Minibinder design against a Lactococcus replication initiation protein

The target was a replication initiation protein from Lactococcus. Its site spanned helices and strands, combining aromatic and aliphatic side chains with several charged ones.

Target sequence: MKASEEENTPISTEVLLQNGFTSIITKDFKSKDIDLFRSLIYLIGRNPYERNVFTERKIRELADFSPRNYDPKTFDIYITEVLKKIAQSIFISDNEKKLQVLPLFSYLEYDYEERCLTAEANINLINYLDIKNKRKEFFALNISVNNQLKNKYAKLLLPQLERWQSIGKLTLSVQKLKELMSVDEDYVNKKFMQKIIIPAVNELKPHFKNLKVEKLKDGRTISRLKFTFTPIQRISNQKQRQLGTPNTINDAIFNFIDQI

Starting binder, 81 residues: MIEETIELILEALMFMVEVQEDKEEAKKKYKKLSKKLKKKKKALKESIDNFSEEEKKNAYEVIQMIDKLRKKIKKKIKKLE

Backbone model:
Amino acid sequence: MKASEEENTPISTEVLLQNGFTSIITKDFKSKDIDLFRSLIYLIGRNPYERNVFTERKIRELADFSPRNYDPKTFDIYITEVLKKIAQSIFISDNEKKLQVLPLFSYLEYDYEERCLTAEANINLINYLDIKNKRKEFFALNISVNNQLKNKYAKLLLPQLERWQSIGKLTLSVQKLKELMSVDEDYVNKKFMQKIIIPAVNELKPHFKNLKVEKLKDGRTISRLKFTFTPIQRISNQKQRQLGTPNTINDAIFNFIDQI
Amino acid sequence: MIEETIELILEALMFMVEVQEDKEEAKKKYKKLSKKLKKKKKALKESIDNFSEEEKKNAYEVIQMIDKLRKKIKKKIKKLE
């Protein structure tokens, strides 16, 4: 009966991410590793005070495994490797008062006989994981769109576009983009554009109408990239109906200012 | 003029949502952004009588954005002190 409760849990098409978690993913993560990591953060954030248990079937769904790939040995290799990568990932919060360096999980286990993953969040991260009590510090990630992407750099760029989706404009420095996409700072900018940014943008175009990237230069050097796309508005809950649906970019900007 | 001011507002918002590693550089950037926003607000107010009715409505909204945003920036600066 407990496995059927887990399998009856609806797959969410939307994940709320705490703003500080977008930079945790390291260059060692492959595309499927990102899928699992983001799904675990979402599910743990819904029940952050509990030890969360996930069946192999649930993990395969969250990591977008092919339905045709049912070999348990292949899965065991995958889960072993990805859990080790996730365990090495750390949350860093540095502000005027303190530096916090925290492992994400206090407990991670895959049971090869029971075919389930057990995860327990670091209790010191509850304020960063508790999605029910920290909503204004989160933004929505469409997990369905994320799982349709194959290119890991498209997956890493997606949350940034979705964070600004109601405005449809985003400008970031090349230095910040390399950081967000786990690319070495000294990676050649021409190759960064050709091999990382352009392919990621091309894969994202079906999901962001009129998506374009413009190079902004400081002198002769590309210093910033501007992404533009048709703003995306979501149907809001009762509170947004009372405030009215954003009809202009100005309304979207007002809403964004209020959230920060 | 209005479009340029909106771009500055967006630049400030993008800076505000990122984790700042260098406390003193972040404080300097916030003060610079706040000063630029104040200058743009003054320029809008001085030009508003020359705007069309639609442009006046837009300019008033952008002025409100600047006021709200500068208050948020002031809070961010205090957190860095």

Initially, binder helix 1 lay against target residues including R163, W164 and K169, while helix 3 covered the target's C-terminal stretch from N250 to I260. All structures and binding effects described here were computed, not measured. Below, mutated residues belong to the binder and their contact partners to the target.

1. The first variant combined V17->D and E18->W. V17, in helix 1, had rested against target R163 and F256, and loop residue E18 had paired with K176. Predicted affinity increased, making this the running best. D17 formed a salt bridge with R163 and touched W164, while W18 lay against Q160 and K176. Charge pairing, the broad indole surface or both may have helped.

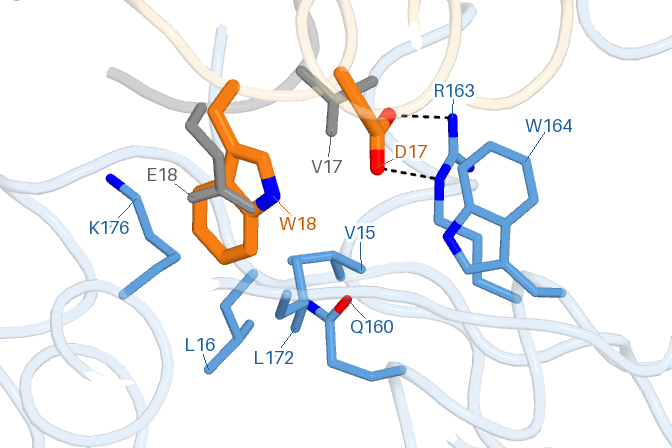
V17->D and E18->W near target Q160, R163, W164 and K176, with old side chains gray, new ones orange and target residues blue. These views use one predicted model apiece and draw its polar contacts as dashes; the description keeps to bonds found in a majority of the models.

2. M16->L and M65->Q replaced methionines that had touched target I260 from helix 1 and N250, I253, F254 and I257 from helix 3, respectively. The calculation strongly disfavored the pair, which was dropped. No reliable binding pose emerged, so contacts could not explain the result.

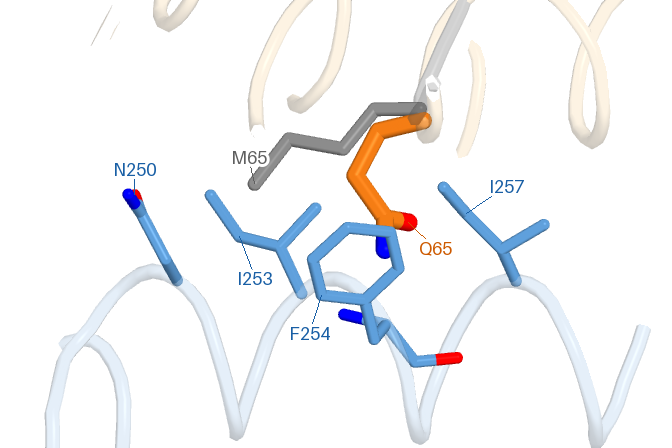
M65->Q superimposed on the earlier pose, beside target N250, I253, F254 and I257.

3. Next came M14->Q, D17->T and K79->R. M14, in helix 1, had contacted target W164, L170 and T171, D17 had paired with R163, and K79 in helix 3 had lacked a stable partner. The variant ranked higher and became the running best. Q14 hydrogen-bonded to the backbone of K169 and T171, T17 retained only W164, and R79 reached E96. Binder E11 also gained a salt bridge with R224. Glutamine's amide plausibly suited the strand's backbone groups, although its effect was not isolated.

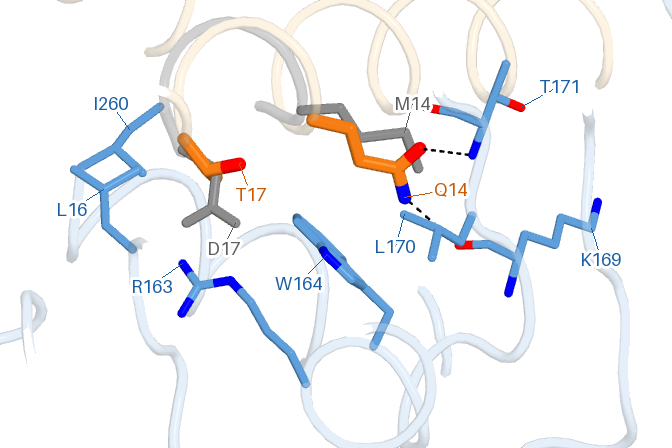
M14->Q and D17->T near target R163, W164, K169 and T171.

4. This variant carried I6->F, E21->V and M65->L. I6 in helix 1 had grazed target N250 and I253, loop residue E21 had sat near the similarly charged E179, and M65 had covered the patch around F254. Predicted affinity decreased sharply, and nothing was kept. F6 pressed against N250 and I253, V21 met D94, and L65 held I253 and F254 but lost N250 and I257. Altered packing along that target helix may have outweighed any relief of charge repulsion.

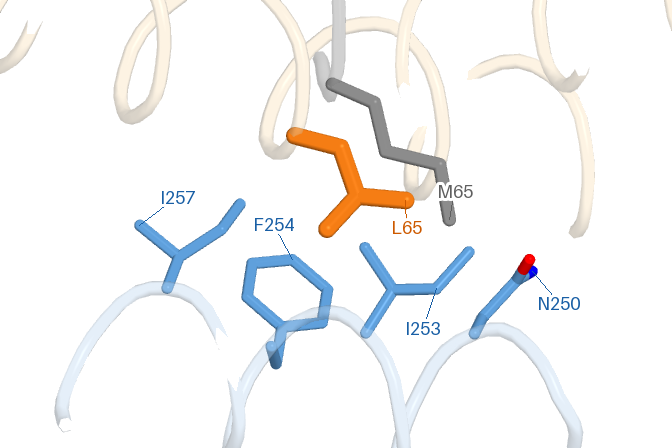
M65->L beside target N250, I253, F254 and I257.

5. E21->D shortened the acid near target E179. In helix 3, N58->M replaced a hydrogen-bond partner of N250, and L69->Q changed a residue lightly touching I257 and I260. Together they ranked far lower and were discarded. The binder could not be placed with confidence, leaving the cause unresolved.

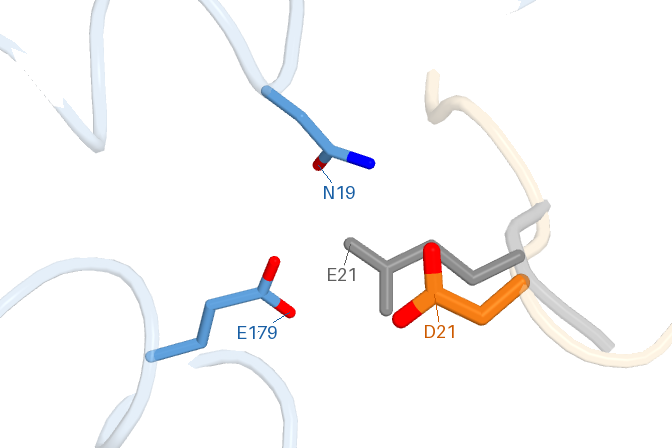
E21->D overlaid on the earlier pose, with target N19 and E179.

6. E7->D and T17->D both lay in helix 1, where E7 had formed salt bridges with target K169 and K226 and T17 had touched W164. The variant was predicted to bind more tightly and became the running best. D7 preserved those bridges. D17 regained the R163 bridge, stayed against W164 and hydrogen-bonded to target N19. This richer polar network seemed the likelier source of the gain.

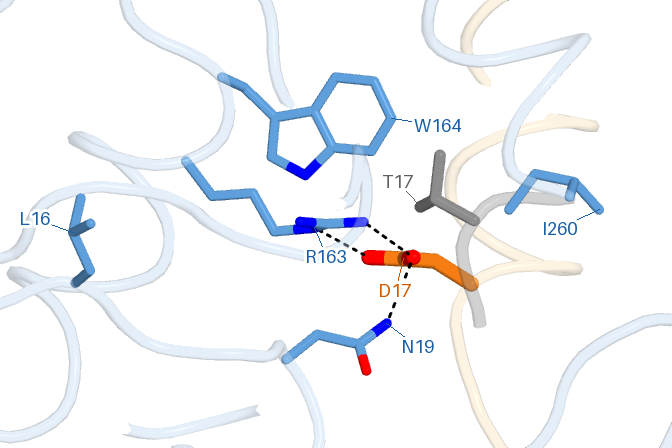
T17->D among target N19, R163 and W164.

7. L10->M, E11->M and E61->D were tried together. In helix 1, L10 had contacted target I167, K169 and I253, and E11 had met T171 and R224; E61 in helix 3 had engaged N250 and F254. Predicted affinity hardly moved, so the running best stood. M10 traded K169 for W164, M11 kept its packing without the R224 salt bridge, and D61 held the same partners. That bridge appeared dispensable in this combination.

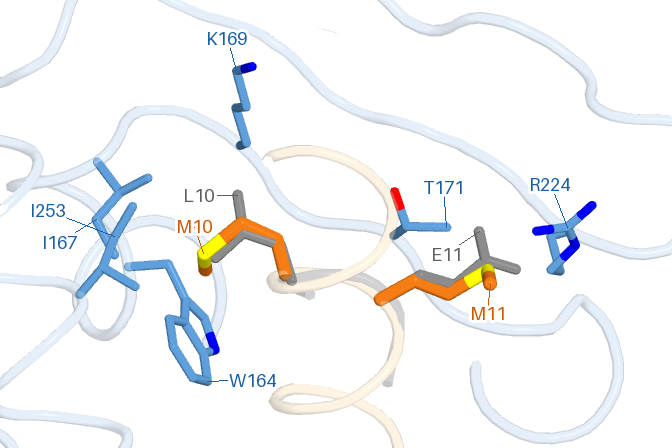
L10->M and E11->M near target W164, I167, T171 and R224.

8. E3->Y, Q14->M and K75->L altered residues that had bonded, respectively, to the charge of target K169, the backbone of K169 and T171, and the charge of E96. They were predicted to weaken binding greatly and were not retained. Y3 and L75 found no lasting partners, M14 packed without backbone hydrogen bonds, and binder D7 and E11 lost their bridges to K226 and R224. The combined loss of polar contacts was probably responsible.

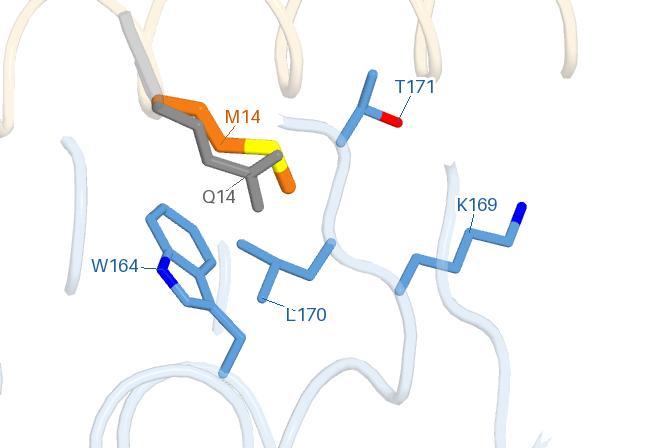
Q14->M beside target W164, K169, L170 and T171.

9. Q14->R and D17->I replaced the amide bonded to the target strand and the acid engaging target N19 and R163. This pair was heavily disfavored by the calculation and set aside. No dependable pose was obtained, though adding a positive charge and removing a negative one may have suited this basic region poorly.

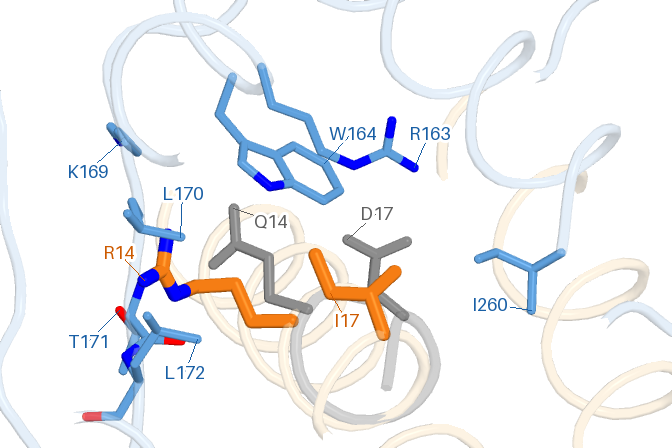
Q14->R and D17->I placed on the earlier pose, near target R163, W164, K169 and T171.

10. Q14->L changed the same strand-binding amide, while Q64->V changed a helix 3 residue resting on target F254. A large decrease in predicted affinity left the running best in place. V64 still touched F254. L14 contacted W164, L170 and L172, but its side chain could not hydrogen-bond, and binder E11 lost T171 and R224. Hydrophobic packing at position 14 was apparently a poor substitute for the amide.

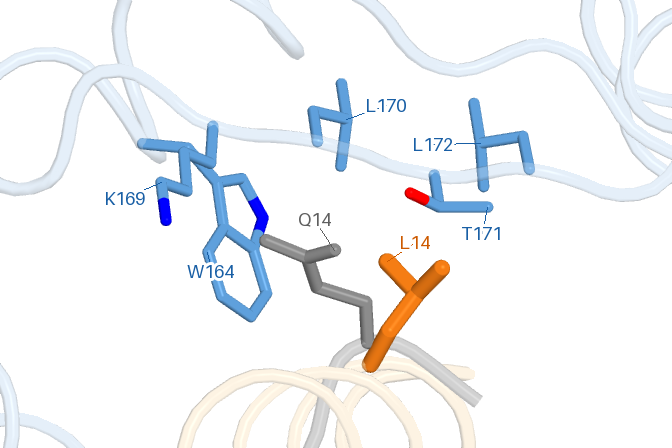
Q14->L among target W164, K169, L170, T171 and L172.

11. In helix 3, E61->R reversed the charge of a residue touching target N250 and F254, and K75->S shortened a salt-bridge partner of E96. The ranking was essentially unchanged, and neither was adopted. R61 kept F254 but lost the N250 hydrogen bond, and S75 made no stable contact, suggesting that these polar links contributed little.

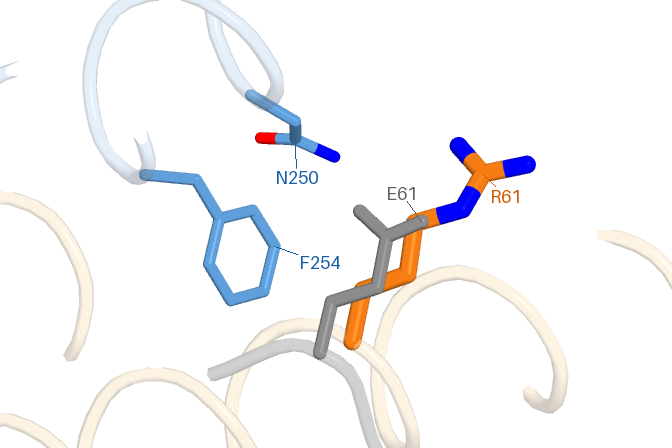
E61->R beside target N250 and F254.

12. D17->T was paired with W18->E. D17 had engaged target N19, R163 and W164, while W18 had covered Q160, K176 and L180. The variant was predicted to bind more weakly and was dropped. T17 touched R163 and W164 without the salt bridge or N19 bonds, and E18 reached only K176. Either loss could have accounted for the decline.

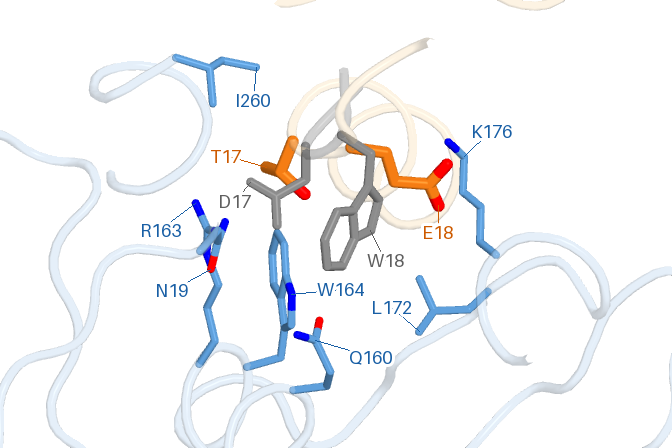
D17->T and W18->E near target N19, Q160, R163 and K176.

13. E11->D shortened the acid lying against target T171 and R224, and Q14->G removed the side chain bonded to the neighboring strand backbone. The design ranked far below the running best and went no further. D11 still paired with R224, but G14 only brushed W164, T171 and L172. The pose shifted, separating binder E3 from K169 and D17 from target N19, consistent with Q14 helping to position helix 1.

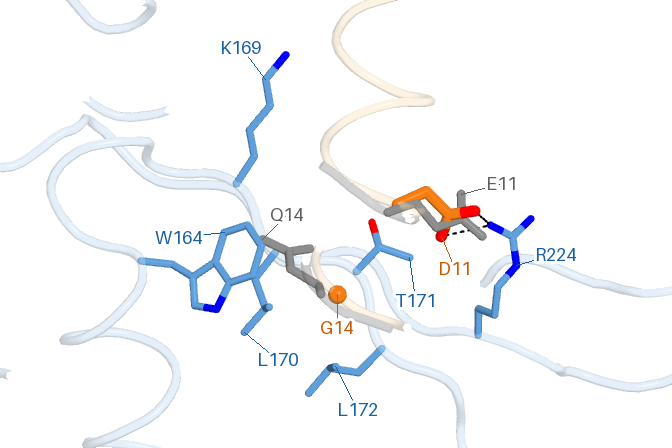
Q14->G and E11->D near target W164, K169, T171 and R224.

14. W18->E returned alongside K72->W. W18 had lain across target Q160, K176 and L180, and K72 in helix 3 had engaged E96, I260 and the backbone of D258. Predicted affinity decreased, and both were rejected. E18 retained only K176, W72 retained only I260, and binder D17 lost its bonds to target N19. The shared result with variant 12 pointed toward a role for W18, although neither variant isolated it.

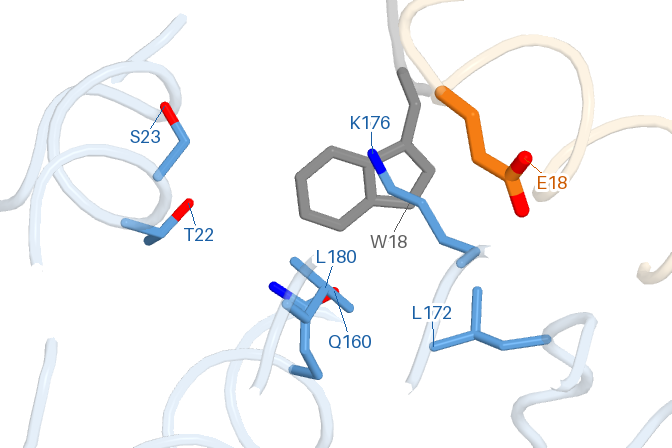
W18->E beside target Q160, K176 and L180.

15. K31->R, M65->A and K68->M followed. K31 in helix 2 had lacked a consistent partner, M65 had spanned target N250, I253, F254 and I257, and K68 had touched F254 and paired with D258. The calculation showed no clear preference, so the running best remained. R31 stayed unengaged, A65 touched only F254, and M68 lay against F254 and I257. Either M68 compensated for the lost packing, or M65 mattered less than its contacts implied.

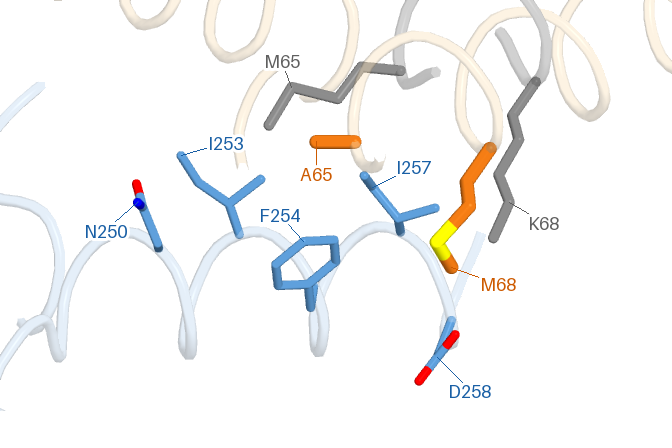
M65->A and K68->M near target I253, F254, I257 and D258.

16. L10->W enlarged the residue against target I167, K169 and I253, while N58->S shortened a hydrogen-bond partner of N250. The mutations were predicted to weaken binding and were left out. W10 kept the same neighbors, whereas S58 lost contact. Crowding by the indole or the missing hydrogen bond could have been the cause.

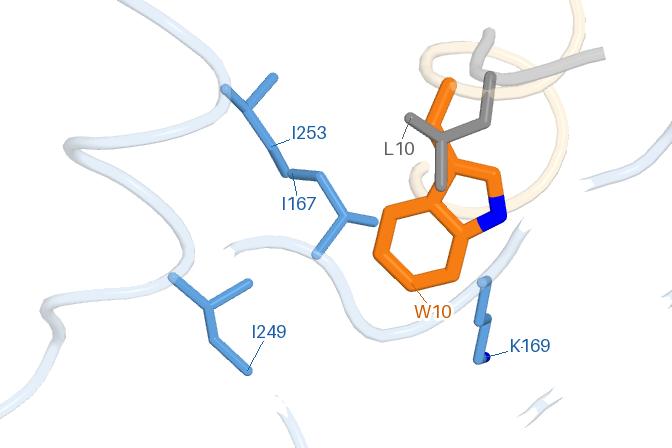
L10->W among target I167, K169 and I253.

17. I6->S was combined with K76->R and R79->A in helix 3. I6 had skimmed target N250 and I253, K76 had brushed D94 and I260, and R79 had bonded to D94 and the backbone of N95. Predicted affinity stayed about level, and none was carried forward. S6 and A79 had no persistent contacts and R76 only grazed I260, so these positions seemed peripheral.

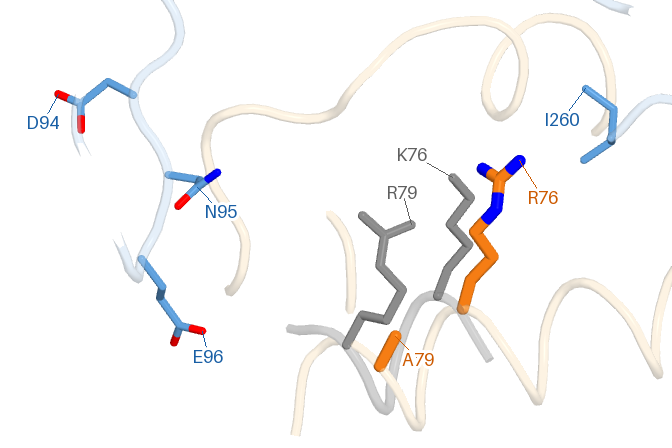
R79->A and K76->R near target D94, N95, E96 and I260.

The best design overall was variant 6, carrying E7->D, M14->Q, V17->D, E18->W and K79->R. It ranked far higher than the starting binder, and its interface was predicted with confidence.

Final sequence: MIEETIDLILEALQFMDWVQEDKEEAKKKYKKLSKKLKKKKKALKESIDNFSEEEKKNAYEVIQMIDKLRKKIKKKIKRLE

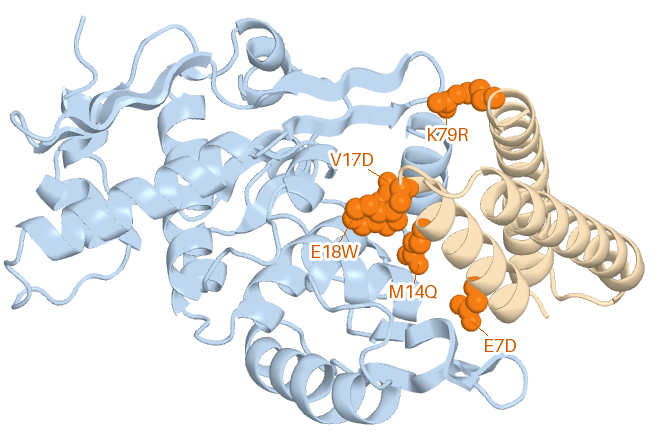
The final complex, with the target pale blue, the binder pale orange and side chains differing from the start as orange spheres.

The predictions favored a binder anchored by polar contacts from helix 1. The clearest preference was for glutamine at position 14, bonding to the backbone of target K169 and T171. They also favored aspartate at 17 for target N19 and R163, and tryptophan at 18 against Q160, K176 and L180. Acids at binder positions 3, 7 and 11 complemented the target's K169, K226 and R224, while binder L10, L13, M16 and M65 covered hydrophobic surface around target I167 and I253 to I260.

The main changes to avoid, by these predictions, were hydrophobic residues, arginine or glycine at 14, and glutamate in place of W18. Tryptophan at 10 or 72 and replacements of binder N58 also appeared only in lower-ranked variants. Position 65 gave mixed evidence, and positions 61, 75, 76 and 79 tolerated the substitutions tried. Because every variant combined mutations, each single-position preference remained an inference.